Researcher: A tryptophan follows a proline and a glutamate at a turn between two strands of our target, the bacterial 3-[(3aS,4S,7aS)-7a-methyl-1,5-dioxo-octahydro-1H-inden-4-yl]propanoyl:CoA ligase. The binder is an antibody Fv, numbered sequentially along each chain.

Target: MIISGGENIYPAEVESVMLGHPDVAEAALIGVPDPEWGEVGRAIVVRRPGSALTEAELLAYLRSRLASYKVPKFVVFVEDLPKTGAGKIDRAMLRRCYGNQ

Starting design: VH: QVQLVQSGSEVKKPGASVTVSCKASGYTFTNGSMHWVRQAPGQGLEWIGWIKIRDDTPNYGQKFEDRVSMTRETSISTAYMELRSLRSDDTAVYYCLTYVHDGGLMEDYWGQGTLVTVSS VL: DIQMTQSPSTLSASVGDRVTITCRASQTVSDWLAWYQQKPGKAPNILIYKASNLMNGVPARFSGGGSGTEFTLTISGLQPDDFATYYCQQSYPTTVTFGQGTKVEIK

Structure prediction before any mutation:
Amino acid sequence: MIISGGENIYPAEVESVMLGHPDVAEAALIGVPDPEWGEVGRAIVVRRPGSALTEAELLAYLRSRLASYKVPKFVVFVEDLPKTGAGKIDRAMLRRCYGNQ
Amino acid sequence: QVQLVQSGSEVKKPGASVTVSCKASGYTFTNGSMHWVRQAPGQGLEWIGWIKIRDDTPNYGQKFEDRVSMTRETSISTAYMELRSLRSDDTAVYYCLTYVHDGGLMEDYWGQGTLVTVSS
Amino acid sequence: DIQMTQSPSTLSASVGDRVTITCRASQTVSDWLAWYQQKPGKAPNILIYKASNLMNGVPARFSGGGSGTEFTLTISGLQPDDFATYYCQQSYPTTVTFGQGTKVEIK
């Protein structure tokens, strides 16, 4: 759970909306510190092969489908998401690699 | 009734240090950040830095990072800014500033300001 | 740090005028730009956040626009209460920078 301006943001909700985009293959949302909101979302996104999806386009897509405070401040496009030995997204590694702005 | 109450005016000599305190009330102090902003006489606003209250993690403006320390004491809902190696051009009103959110609406709250005068 | 440059530095206007203040960032700040108003002897207060969102209680004659590196604050139909100094402020990514300010004076 991410708390932005005292409001709860549940990563699974935002990730589900991101995965609805045809050019998104995988997505994870983590919380990062923010000067004005305390904490905001950073989206870590794997695009489908050959996609030219931009940060601005993904953010516009999310703005039309989510309440304003739930929209991530940042989008990072990566080739792969880190996985645990069980094959699940390694959220501890994501926070370690992308948890600082 | 969110309120930020700052410590009183200070007169310092060049080379000294000053600490300004900011006591917060009317909101959950540990959920927020505290910013420090200064304004020299007749000049604009200058951001100094901010501290994440929950984990005591500061973020300083590049101009200040070698001379400033920001801390807080959660038990008394008070934030502190120390500025070291004072120069005459550090003479300014120093403000603490926080953002408080209610139902998705943001409000800024400023302390009353603390005048720090640096003179030989 | 990101530099924020406002223009003009001073603006003389009459009640009823439409005024526009410009803010330029040295690099992209996405839409993480705010506008503050400050009256003499008072602390500032925020008018607009995230480029175009009016704070609660701010009159509709205020509007914000732009993204990336270029932003505007527009006052449509200037009122006596609007004679003040205005600052833009960026908060992207984790640092905060104010513009140098624009003083709006009564003509």

Modeller: Every structure and outcome here is a computed prediction, and none is measured. The turn holds target Pro35 and Glu36, followed by Trp37, with Lys73 and Phe74 nearby. Each design is compared with the best so far, the reference.

Researcher: Light-chain Y49M replaces a framework tyrosine against target Trp37, and T94K a CDR-L3 threonine against target Gln101. Would this design bind less well than the reference?

Modeller: Yes, less well by prediction, and no reliable pose emerges. Losing an aromatic neighbour of Trp37 or adding a long, charged side chain could be responsible.

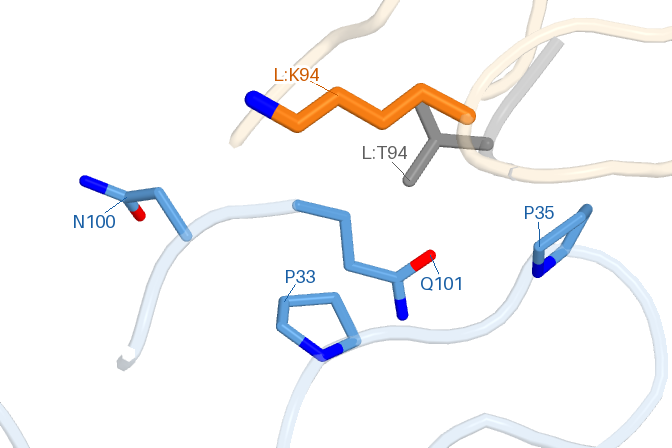
Light-chain T94K overlaid on the earlier pose near target Pro33, Pro35 and Gln101, with the old side chain gray, the new one orange and the target blue. Only one of the repeated predictions is pictured each time, with dashes for its possible hydrogen bonds; only those that persist from model to model count as bonds in the text.

Researcher: Heavy-chain Y99N changes a CDR-H3 residue lying against target Glu36, and light-chain D31S removes a CDR-L1 salt bridge to target Arg63. What is the expected outcome?

Modeller: Probably diminished binding, with no dependable placement. A broad ring and a charge pair disappear together, and either may matter.

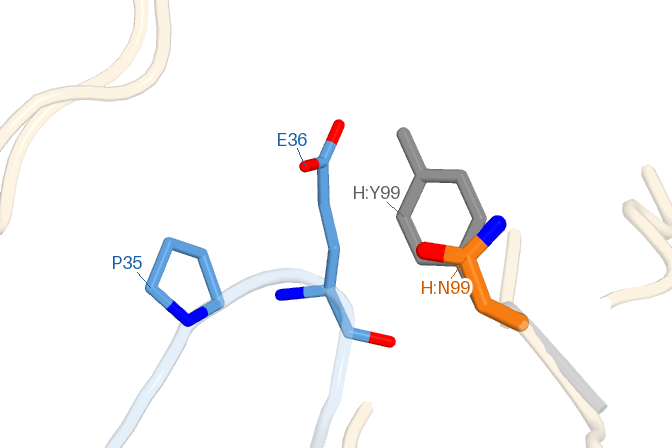
Heavy-chain Y99N overlaid on the earlier pose near target Pro35 and Glu36.

Researcher: Heavy-chain Y99D alters that same neighbour of Glu36, while light-chain W32Y replaces a CDR-L1 ring touching target Trp37 and Lys73. Is binding predicted to be stronger?

Modeller: No, it appears weaker, and the pose is uncertain. Aspartate could repel Glu36, though the two mutations cannot be separated.

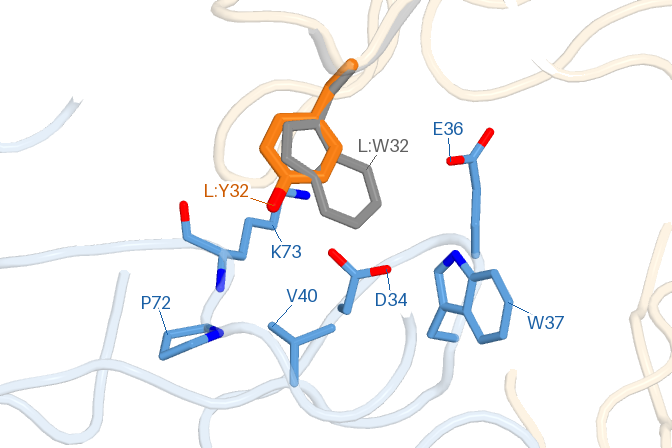
Light-chain W32Y overlaid on the earlier pose near target Glu36, Trp37 and Lys73.

Researcher: Heavy-chain Gly104 in CDR-H3 grazes target Glu7 and Trp37. Would G104N with light-chain W32Q, again beside Trp37 and Lys73, bind less well?

Modeller: Yes, that is the prediction, and the complex is poorly defined. Glutamine lacks a flat aromatic face, and asparagine may restrict a loop that relies on glycine.

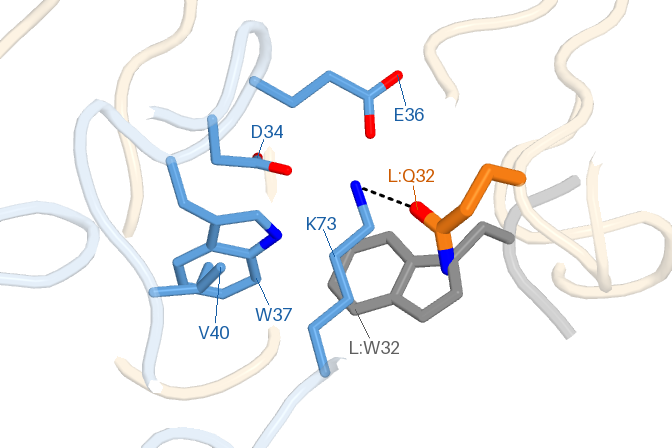
Light-chain W32Q near target Glu36, Trp37 and Lys73.

Researcher: Heavy-chain Lys52 in CDR-H2 brushes target Gly38. Light-chain Pro93 in CDR-L3 rests on target Phe74 and hydrogen-bonds through its backbone to Lys73. What do you expect from K52N with P93T?

Modeller: Probably improved binding, making this the reference. Asn52 has no stable contact, and Thr93 only skims target Pro35 and Gln101. Those contacts don't explain the gain, though removing proline may let CDR-L3 settle differently.

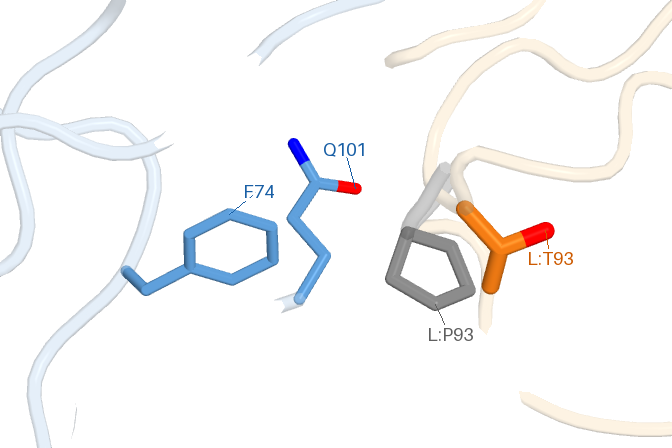
Light-chain P93T near target Phe74 and Gln101.

Researcher: Light-chain Thr94 now packs against target Gln101 and forms a backbone hydrogen bond with it. Is T94G predicted to bind more strongly?

Modeller: No, it appears comparable, so the reference stays. Glycine hardly reaches Gln101, but heavy-chain Met106 and light-chain Tyr49 gain contact with target Trp37, perhaps compensating.

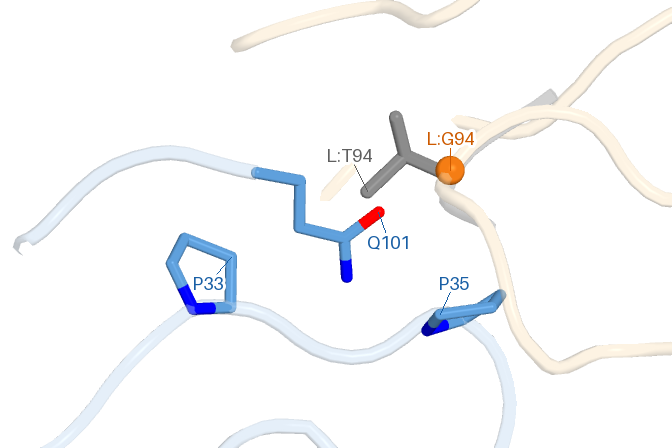
Light-chain T94G near target Pro33, Pro35 and Gln101.

Researcher: Light-chain Tyr92 in CDR-L3 lies on target Phe74, its backbone bonded to Lys73. Would Y92G with heavy-chain Y99K, beside target Glu36, bind less well?

Modeller: Yes, predicted binding falls. Lys99 makes a salt bridge with Glu36, and heavy-chain Trp50 reaches target Gly38, but Gly92 scarcely meets Phe74. Heavy-chain Ser33 loses its bond to target Pro35, and light-chain Trp32 leaves Trp37. The gains apparently cannot cover those losses.

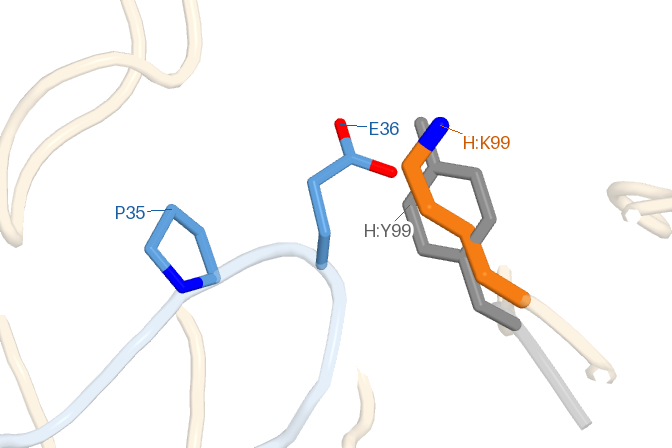
Heavy-chain Y99K near target Pro35 and Glu36.

Researcher: Heavy-chain Ile53 in CDR-H2 has no lasting target contact, while light-chain Trp32 touches Trp37 and Lys73. What is expected of I53A with W32Y?

Modeller: Probably improved binding, and both mutations enter the reference. Ala53 makes no steady contact either, and Tyr32 keeps only Lys73, so the gain has no clear source. It does suggest that heavy-chain Asp99 was the trouble in the earlier W32Y design, although the background differs.

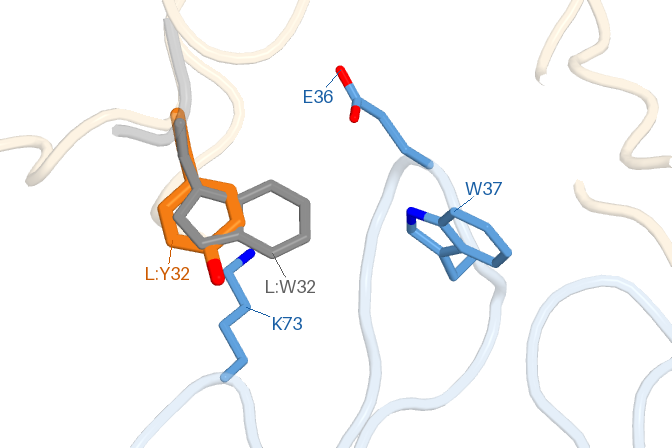
Light-chain W32Y near target Glu36, Trp37 and Lys73.

Researcher: Light-chain Thr93 only skims target Pro35 and Gln101. Is T93S predicted to bind more strongly?

Modeller: No, it appears to bind more weakly. Serine keeps those faint contacts, but heavy-chain Asn31 loses target Gly6. Threonine's branched side chain may help shape the loop and so position the whole Fv.

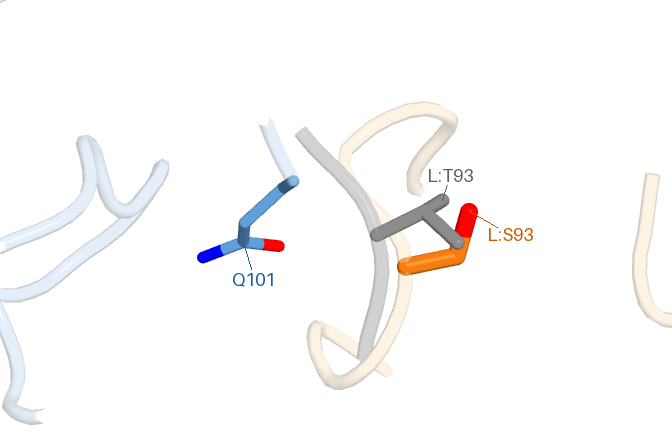
Light-chain T93S near target Gln101.

Researcher: Heavy-chain His101 in CDR-H3 packs against target Gly5 and Trp37 and hydrogen-bonds to the Glu36 backbone, while heavy-chain Gly104 grazes Trp37. Would H101N with G104F bind less well?

Modeller: Yes, less well in the model. Asn101 retains only Trp37, and Phe104 finds no steady partner, although heavy-chain Asn52 gains a bond to the target Gly38 backbone. Histidine may suit this spot because its ring both packs and hydrogen-bonds.

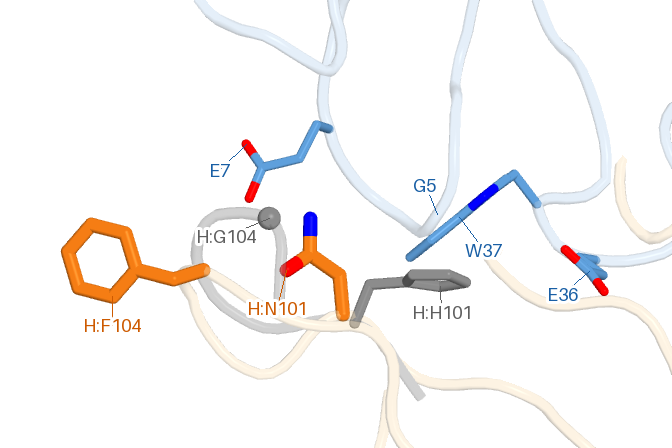
Heavy-chain H101N and G104F near target Gly5, Glu7, Glu36 and Trp37.

Researcher: Heavy-chain Ser33 in CDR-H1 hydrogen-bonds to the target Pro35 backbone, and light-chain Tyr32 rests against target Lys73. What is the expected outcome of S33R with Y32K?

Modeller: Probably much diminished binding, with no trustworthy pose. Arginine may be too large against the turn, and the new lysine could repel Lys73.

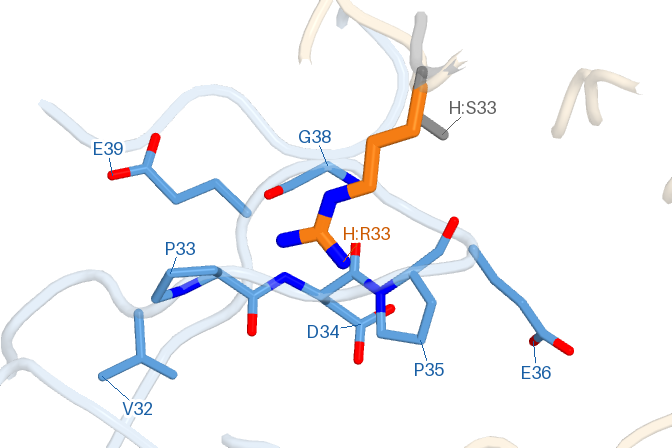
Heavy-chain S33R overlaid on the earlier pose near target Asp34, Pro35 and Glu36.

Researcher: Heavy-chain Asn31 in CDR-H1 touches target Gly6, and light-chain Thr93 lightly meets Pro35 and Gln101. Is N31S with T93P predicted to bind more strongly?

Modeller: No, it appears far weaker. Ser31 has no steady contact. Pro93 recovers its contacts with target Lys73 and Phe74, but light-chain Tyr92 loses its bond to Lys73 and Thr94 leaves target Pro33. Proline may help itself at its neighbours' expense, though N31S could share the blame.

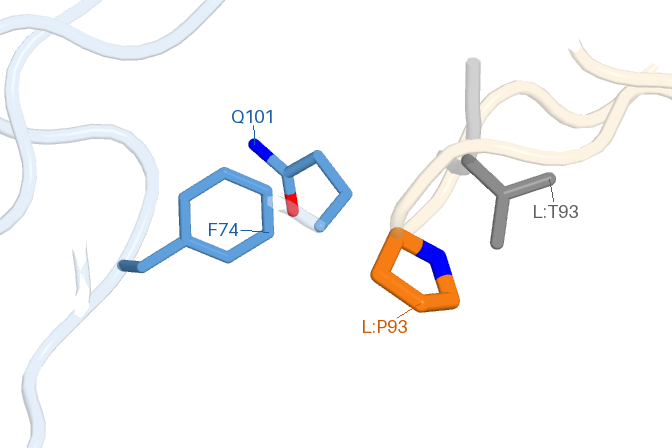
Light-chain T93P near target Phe74 and Gln101.

Researcher: Heavy-chain Asn52 just brushes target Gly38. Would N52G bind less well?

Modeller: Yes, it is predicted to. Gly52 loses that touch, while heavy-chain Ala53 moves against Gly38. Glycine may leave CDR-H2 too flexible.

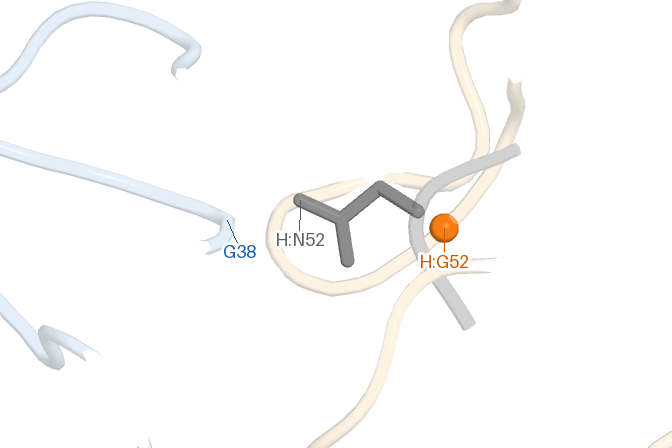
Heavy-chain N52G near target Gly38.

Researcher: In heavy-chain CDR-H3, Gly103 has no stable target contact and Met106 lies against target Glu36. What do you expect from G103R with M106H?

Modeller: Probably a large loss of binding, and the placement is unreliable. Arginine could distort the loop, or histidine could fit poorly where flexible methionine sits.

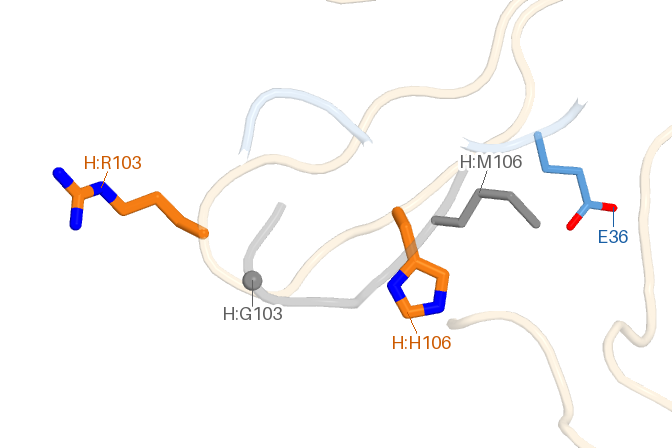
Heavy-chain M106H and G103R overlaid on the earlier pose near target Glu36.

Researcher: Heavy-chain G104T and M106Q change residues that graze target Trp37 and pack against Glu36, respectively. Is this design predicted to bind more strongly?

Modeller: No, it appears much weaker. The antibody adopts a different pose, with neither new residue in steady contact. Either glycine's freedom or methionine's nonpolar packing may help hold the earlier arrangement.

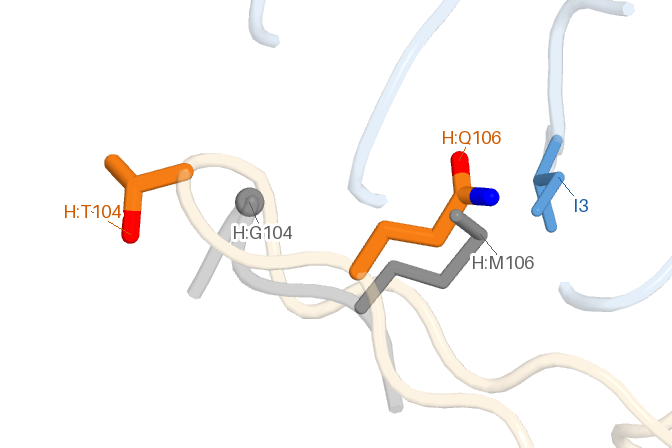
Heavy-chain M106Q and G104T near target Ile3, with the old binder overlaid on the new pose.

Researcher: Heavy-chain Ser33 bonds to the target Pro35 backbone. Would S33T bind less well?

Modeller: No, it is predicted to bind better, and it becomes the reference. Threonine keeps the hydrogen bond, while heavy-chain His101 loses target Gly5. The added methyl may steady the hydroxyl without arginine's bulk, though no new contact confirms that.

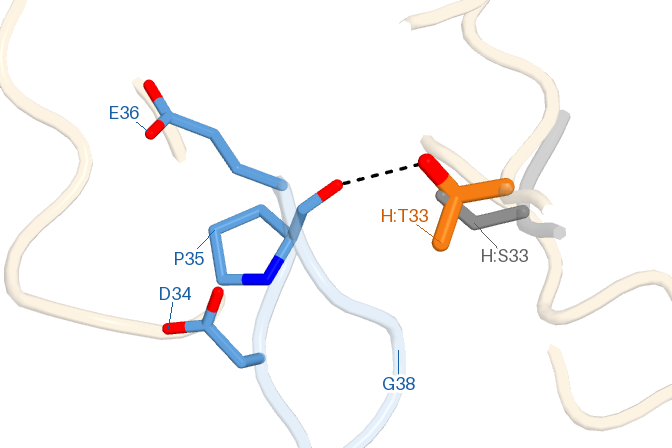
Heavy-chain S33T near target Asp34, Pro35, Glu36 and Gly38.

Researcher: Which design is best overall?

Modeller: That one, with heavy-chain S33T, K52N and I53A and light-chain W32Y and P93T. It is predicted to bind far better than the start, with a confidently modelled interface.

Final design: VH: QVQLVQSGSEVKKPGASVTVSCKASGYTFTNGTMHWVRQAPGQGLEWIGWINARDDTPNYGQKFEDRVSMTRETSISTAYMELRSLRSDDTAVYYCLTYVHDGGLMEDYWGQGTLVTVSS VL: DIQMTQSPSTLSASVGDRVTITCRASQTVSDYLAWYQQKPGKAPNILIYKASNLMNGVPARFSGGGSGTEFTLTISGLQPDDFATYYCQQSYTTTVTFGQGTKVEIK

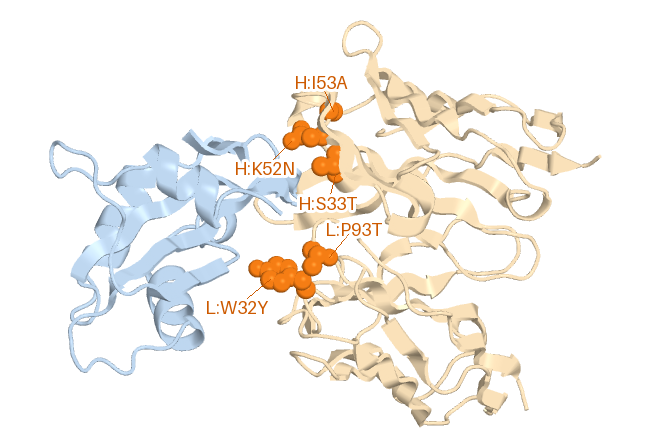
The final complex, with the target pale blue, the binder pale orange and side chains that differ from the start as orange spheres.

Researcher: What does this target want from a binder?

Modeller: The predictions favor enclosing the turn. Target Pro35 takes backbone hydrogen bonds from heavy-chain Thr33 and His35, and packing from heavy-chain Trp50 and light-chain Val96. Target Glu36 meets the ring of heavy-chain Tyr99 and the small, polar light-chain Ser91, while heavy-chain His101 bonds to its backbone and packs against Trp37. Aromatic light-chain Tyr32 and Tyr92 cover target Lys73 and Phe74. At the edges, heavy-chain Asn31 and Arg54 touch target Gly6 and Ile3, and light-chain Thr94 touches Pro33 and Gln101.

Single mutations favor threonine over serine at heavy-chain 33 and light-chain 93, and asparagine over glycine at heavy-chain 52. Paired mutations argue more tentatively against bulk at heavy-chain 33, like charges beside target Glu36 or Lys73, proline at light-chain 93, and replacing heavy-chain Gly103, Gly104, Met106 or the central rings with anything dissimilar.